User: The target is a DUF305 domain-containing protein from Methylobacteriaceae: MQGGEHSRGMQGGSMQGMQGQSAQGMQGMTMQNMNQVQQEFHASMQKMNQEMMQGMMDPDPGKAWMKQMIAHHQGAVEMSEIVLKHSKDDDVVKEARKTKEQNEKDMKELQAELRRKER

The starting design is a 64-residue minibinder: SSDDDAAFAAWFRRVLPRMSRRSAESLARSYRLALAVMGDPDSPAARQIRAYYRVVEGELRRNP

Folding the sequences together gives this model.
Amino acid sequence: MQGGEHSRGMQGGSMQGMQGQSAQGMQGMTMQNMNQVQQEFHASMQKMNQEMMQGMMDPDPGKAWMKQMIAHHQGAVEMSEIVLKHSKDDDVVKEARKTKEQNEKDMKELQAELRRKER
Amino acid sequence: SSDDDAAFAAWFRRVLPRMSRRSAESLARSYRLALAVMGDPDSPAARQIRAYYRVVEGELRRNP
């Protein structure tokens, strides 16, 4: 295994505990991939939640709802991209592409509706 | 934190009834795929996604 100690800026006691699982060094690549994947999903979720909170601030309830839904669909697109980046399962990859495309379509329809409402 | 997760899930419950079925199904699939790839049920990301997934899945079951 090459470069198992090259940190990717990981922090946290739970990650330290998993690295302490000593003699399972062959598992280090798997745990490192899980840690990276978990970090990417975590960051995507935080971004989505922040954008939804921003959308909630619109004083027009219809626009607020559309902005929150757009943020949610964008978050779902990003989650599908993470799945595509880290999965080698053909069925998972196929489903993630399909799911990404549907969320992009839903997002674009809401964005168009929001633009009409903002005129 | 777990208090923030509960607050986001409660907020999502208020938004969800106005969501189209197509959008709800699309989000549920996204959450399910994310959980399948992560494999760790106890990570903060997995817990939060599971909380959202349960809300969306419950709504889909109530409105078949």

Where does it sit?

Expert: Its three helices lie against a helical target surface rich in methionines, with aromatic Phe41 and Trp65, histidines 72 and 73, and a polar stretch from Glu95 to Glu109. All structures and effects here are computed, and none is measured by experiment.

User: What does Val56Ala do to the binder?

Expert: It outperforms the starting design in silico. Neither residue at this helix 3 position keeps steady contact with the target. Nearby, binder Gln48 gains a hydrogen bond to target Asn49, and binder Ile49 and Tyr52 reach target Met79 and His72, so the smaller side chain may let the helix settle closer. This variant becomes the template, the design that further mutations build on.

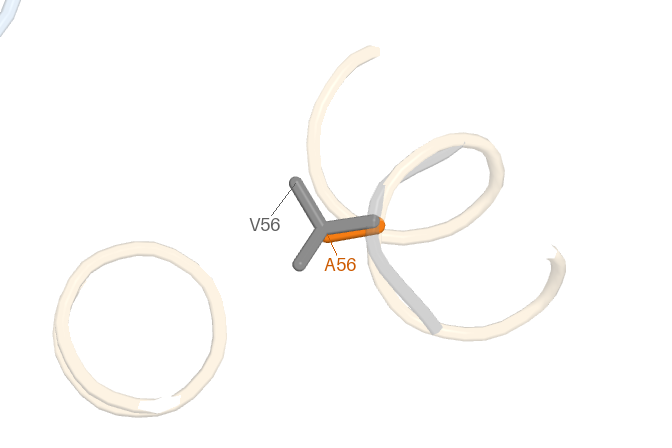
Val56Ala, with no target residue near enough to draw; close-ups show old side chains gray, new ones orange and target residues blue. In every panel, a dashed line is a polar contact in that particular model; the discussion ignores those that don't recur across predictions.

User: What about Arg18Gln with Ser43Pro?

Expert: The pair is inferior to the template by the score and is dropped. In helix 1, Gln18 lies against target Trp65 as arginine does, though without the charge that can favor an aromatic face. In the loop, Pro43 meets target Met34 and Gln38, where serine only grazes Gln38. Neither mutation can be blamed individually.

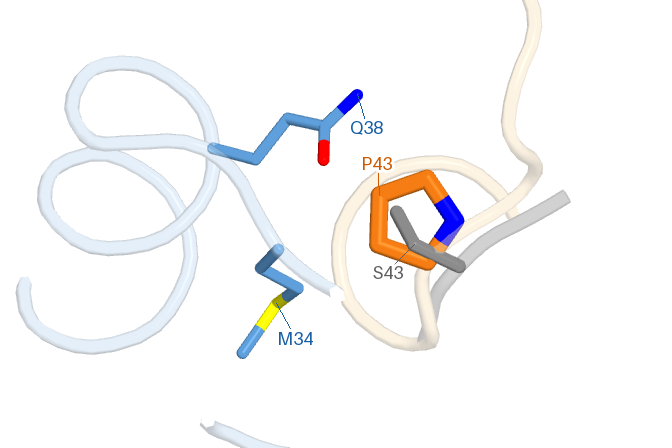
Ser43Pro beside target Met34 and Gln38.

User: And Pro44Ser?

Expert: It is predicted to impair binding greatly, so proline stays. Both residues merely brush target His42 from the start of helix 3. Farther off, binder Trp11 and Val15 lose target Met69, and binder Ser23 loses a hydrogen bond to target Asp106. The local contacts do not explain the effect.

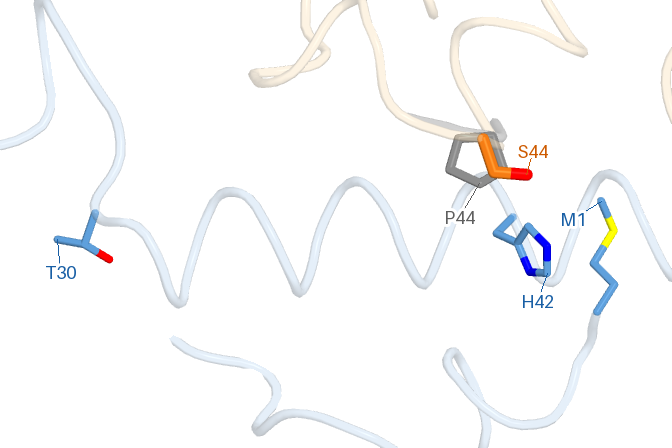
Pro44Ser with target Met1, Thr30 and His42.

User: How does Ser26Leu with Tyr52Ile fare?

Expert: It underperforms badly in silico and is discarded, with no reliable placement on the target. In the template, Ser26 in helix 2 hydrogen-bonds to target Asn103, and Tyr52 in helix 3 covers target Met45, Met48 and His72. Leucine lacks the hydroxyl and isoleucine the broad ring, so either could be responsible.

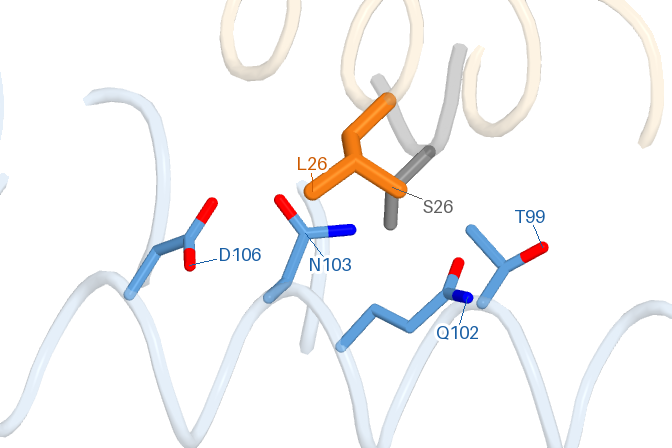
Ser26Leu among target Thr99, Gln102, Asn103 and Asp106.

User: What happens with Val15Leu?

Expert: It is predicted to stabilize the complex substantially and becomes the template. Valine in helix 1 touches target Trp65 and Met69. Leucine keeps both, adds Gln68 and makes a backbone hydrogen bond to Trp65, while binder Trp11 trades its packing against target Gln68 for Met53. The longer side chain probably fills this largely nonpolar patch better, and leucine also suits helices better than valine.

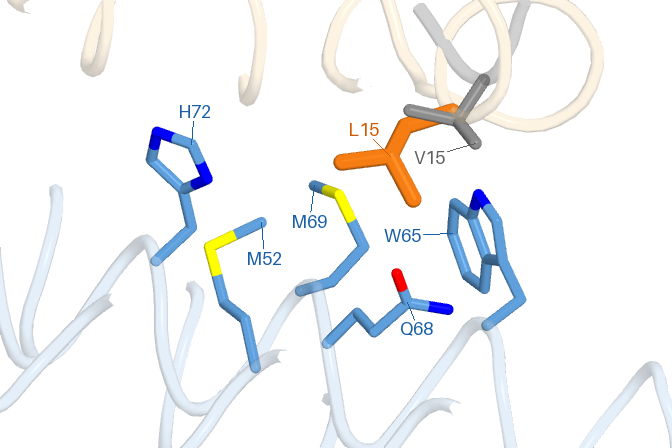
Val15Leu near target Trp65, Gln68 and Met69, with the old binder overlaid on the new pose.

User: And Asp4Leu together with Ile49Asp?

Expert: This variant is far inferior by the score, has no dependable pose and is set aside. Asp4 in helix 1 has no lasting target contact, whereas Ile49 in helix 3 nestles against target Met45 and Met79. Burying a charge between methionines is the likelier problem, though the pairing leaves that unproven.

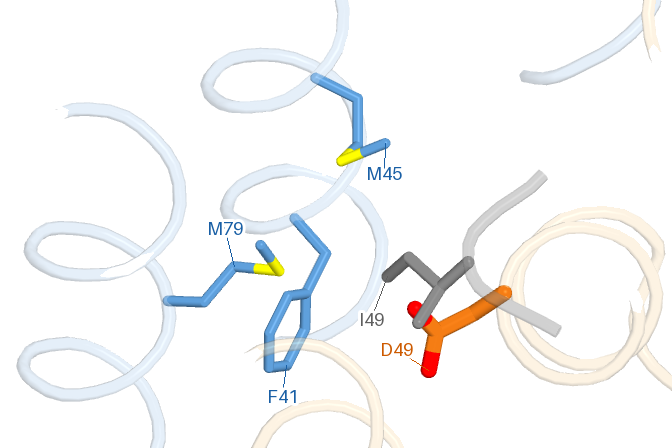
Ile49Asp overlaid on the earlier pose, with target Phe41, Met45 and Met79.

User: What does Arg22Leu do?

Expert: It is predicted to destabilize the complex severely, so arginine remains. From helix 2, Arg22 rests against target Gln102 and forms salt bridges with Asp106 and Glu109, despite the like charge of Lys105 nearby. Leucine hardly reaches Asp106. Those salt bridges apparently outweigh any repulsion.

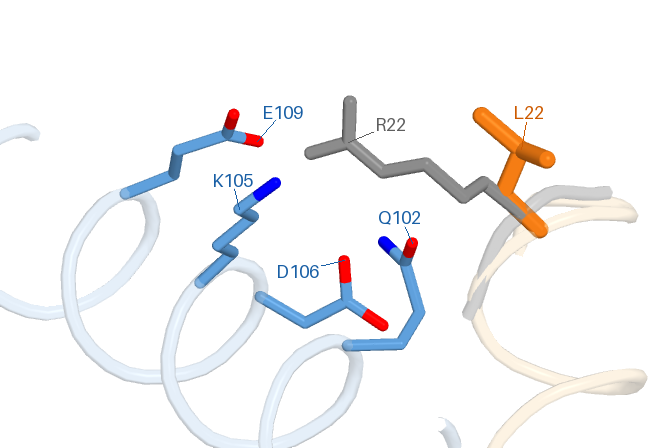
Arg22Leu facing target Gln102, Lys105, Asp106 and Glu109.

User: What about Leu33Phe?

Expert: It underperforms by a wide margin in silico and is not kept. Leu33 in helix 2 fits against target Glu95 and Ala96, while the phenylalanine variant cannot be placed with confidence. A rigid ring may be too bulky this close to the target helix.

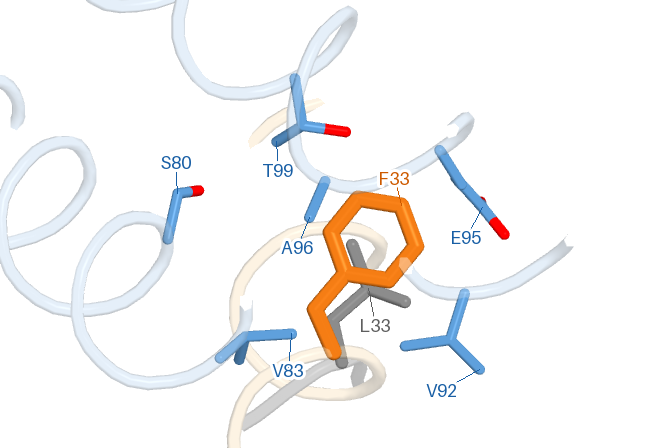
Leu33Phe overlaid on the earlier pose, near target Val92, Glu95, Ala96 and Thr99.

User: And Pro44Glu?

Expert: It is about level with the template by the score and is not adopted. Proline here has no steady target contact, and glutamate only skims target His42. Since glutamate is tolerated, the serine result on an earlier template does not show that proline is essential.

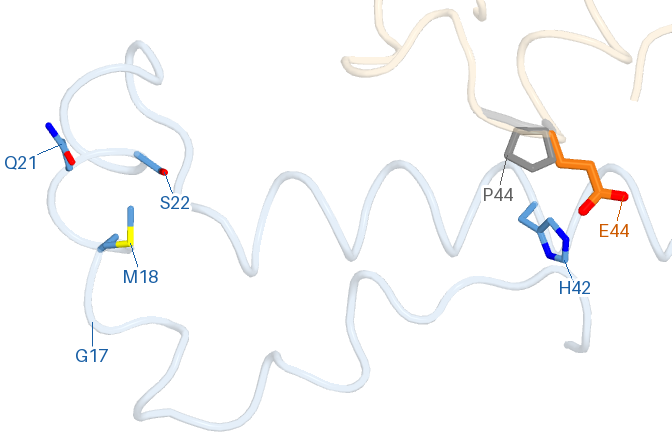
Pro44Glu with target Met18, Gln21 and His42.

User: How does Phe8Tyr with Ser30Ala fare?

Expert: The pair is predicted to improve binding, and both mutations enter the template. Either ring at position 8 in helix 1 just grazes target Asn49. In helix 2, Ala30 keeps serine's contact with target Ala76 but gives up its hydrogen bond to Asn103. Binder Ser26 now bonds to Asn103, and binder Arg29 settles against target Glu95 and Thr99. Helix-favoring alanine may seat this stretch better, but the credit cannot be divided.

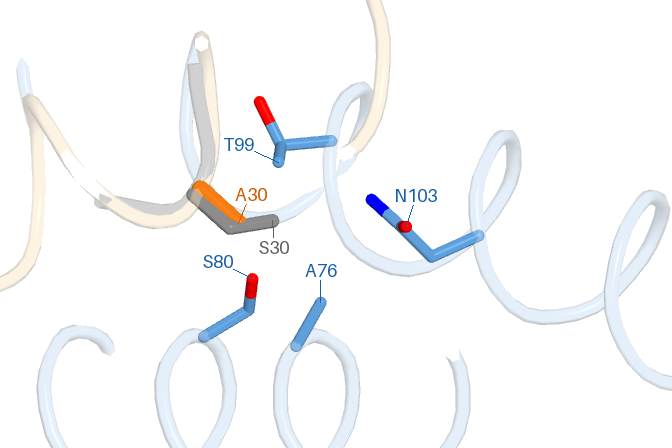
Ser30Ala among target Ala76, Ser80, Thr99 and Asn103.

User: What does Trp11Tyr do?

Expert: It is predicted to leave binding roughly unchanged, so tryptophan stays. In helix 1, Trp11 lies against target Asn49, Met52 and Met53 and hydrogen-bonds to Gln68. Tyrosine preserves that bond and the Met52 contact, otherwise leaning on Met56 and Gln68. Either aromatic hydrogen-bond donor seems to serve.

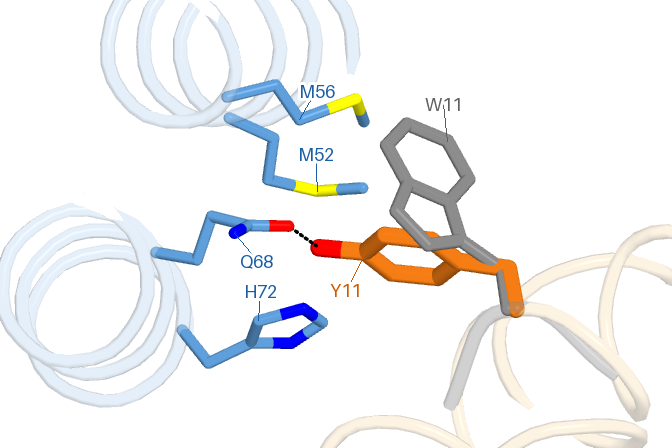
Trp11Tyr near target Met52, Met56 and Gln68, with the old binder overlaid on the new pose.

User: And Met38Leu with Tyr52His?

Expert: Together they are predicted to destabilize the complex greatly, and the template stands. Binder Leu38, in the loop, retains methionine's contact with target Phe41 and adds Gln38. Binder His52 retains target Met45 and Met48 but loses His72, and binder Trp11 and Leu15 lose their hydrogen bonds to target Gln68 and Trp65. This variant alone cannot separate the mutations.

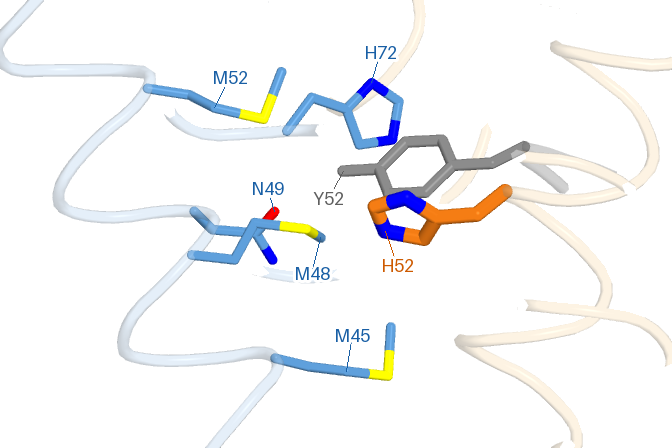
Tyr52His from the paired variant, with target Met45, Met48 and His72.

User: What about Tyr52His by itself?

Expert: It is far inferior by the score and is dropped, so this mutation could account for the pair's result. Histidine still touches target Met45 and Met48 and now hydrogen-bonds to His72, yet the same helix 1 hydrogen bonds disappear. A smaller, more polar ring probably covers this patch less well than tyrosine.

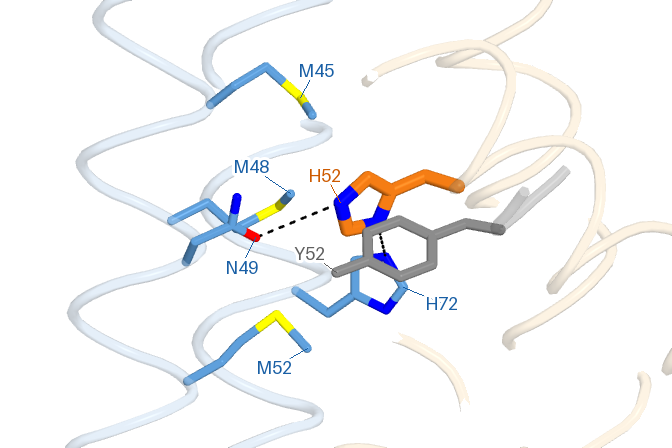
Tyr52His alone, with target Met45, Met48 and His72.

User: What happens with Phe12Ser?

Expert: It is predicted to impair binding sharply, so phenylalanine stays. Phe12 in helix 1 leans on target His72, while serine holds no steady contact. The binder shifts, and its Trp11 loses target Met53 and the hydrogen bond to Gln68. The ring probably both fills space and braces its neighbors.

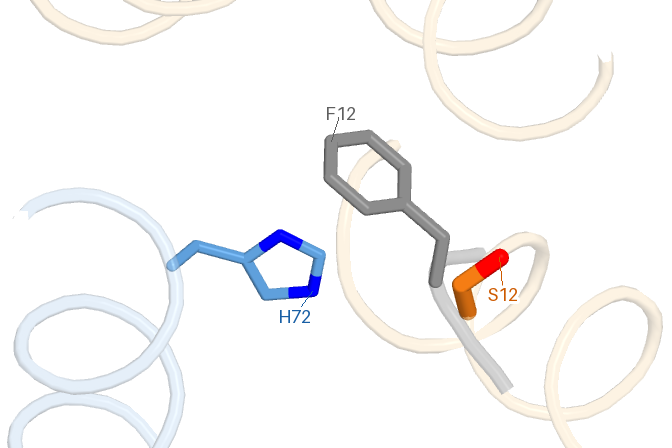
Phe12Ser beside target His72, with the old binder overlaid on the new pose.

User: And Leu27Gln?

Expert: It underperforms heavily in silico and is left out. Glutamine keeps leucine's contacts from helix 2 to target His72 and His73, even adding a hydrogen bond to His73, while binder Ala34 loses target Met79. The new bond may not repay the cost of burying a polar amide.

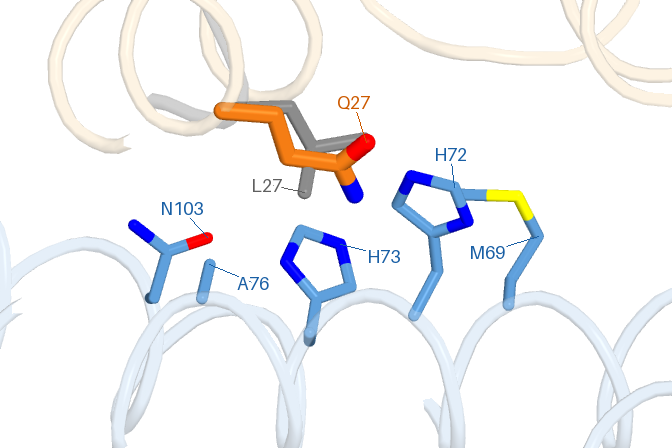
Leu27Gln with target Met69, His72, His73 and Ala76.

User: How does Met19Phe fare?

Expert: It is much inferior by the score, and methionine is retained. Met19, in the loop after helix 1, touches target Met69. Phenylalanine also reaches Trp65 and His73, while binder Ala34 again loses target Met79. The added contacts do not explain the drop, though a stiff ring may fit less comfortably than a flexible chain.

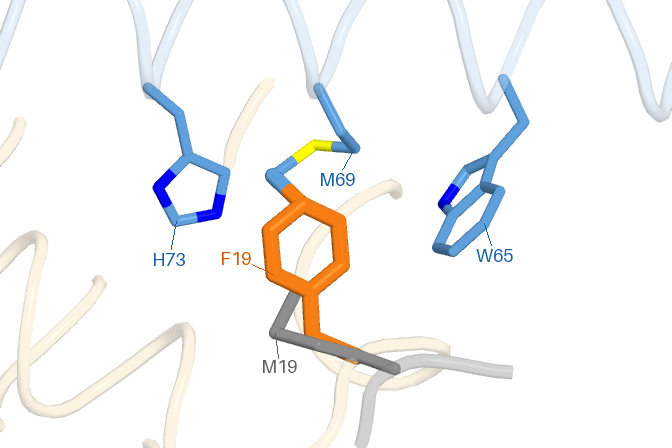
Met19Phe against target Trp65, Met69 and His73.

User: What about Met38Leu with Glu59His?

Expert: The variant performs about like the template in silico and is not carried forward. Binder Leu38 again adds target Gln38 to Phe41, and neither residue at position 59 in helix 3 engages the target steadily. In helix 1, Tyr8 takes over target Met52 and Met53 from Trp11. Leucine looks tolerated, unless the mutations offset each other.

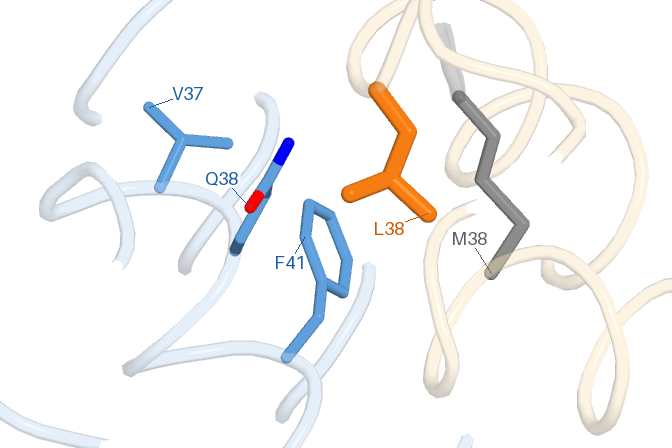
Met38Leu near target Val37, Gln38 and Phe41.

User: And Arg32Tyr?

Expert: It is predicted to leave the complex about as stable, so the template is unchanged. Arg32 in helix 2 forms a salt bridge with target Glu95, whereas tyrosine finds no lasting partner. Unlike the bridges from binder Arg22, this one appears dispensable, perhaps because it is more exposed to water.

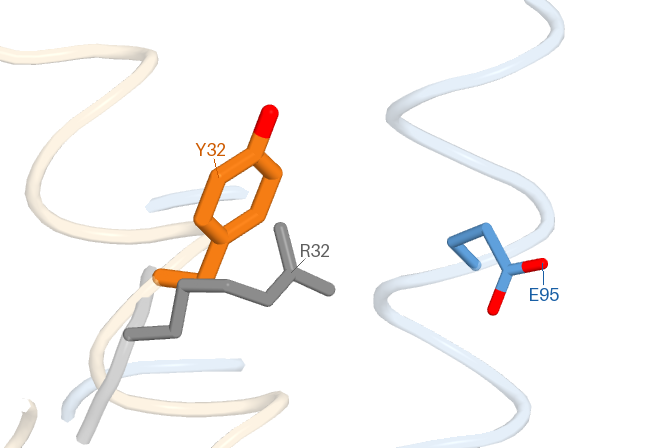
Arg32Tyr beside target Glu95.

User: Which design is best overall?

Expert: The template carrying Phe8Tyr, Val15Leu, Ser30Ala and Val56Ala is far superior to the start by the score, with a confidently predicted interface. Its sequence is: SSDDDAAYAAWFRRLLPRMSRRSAESLARAYRLALAVMGDPDSPAARQIRAYYRVAEGELRRNP

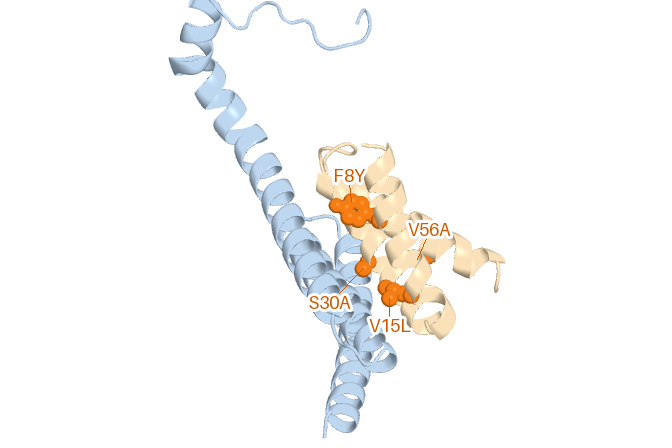
The final complex, with the target pale blue, the binder pale orange and side chains that differ from the start as orange spheres.

User: What does this target want from a binder?

Expert: The predictions favor well-fitted nonpolar side chains over the target's methionines and histidines. Helix 1 does best with leucine at 15 against target Trp65 and Met69, phenylalanine at 12 against His72, and tryptophan or tyrosine at 11 bonding to Gln68. Methionine suits loop position 19. Helix 2 favors leucine at 27 against the target histidines and at 33 against Ala96. In helix 3, tyrosine at 52 and probably isoleucine at 49 suit target Met45 and its neighbors, with alanine preferred over valine at 56.

On the polar side, the predictions favor binder Arg22 facing target Asp106 and Glu109, and tentatively binder Ser26 bonding to target Asn103, with alanine at 30. Binder positions 32, 38 and 59 appear more forgiving.

They disfavor phenylalanine at binder positions 19 and 33, smaller or more polar replacements at 12, 27 and 52, loss of the arginine at 22, serine at 44 and probably a charge at 49. Extra contacts or a new hydrogen bond do not by themselves mean better predicted binding.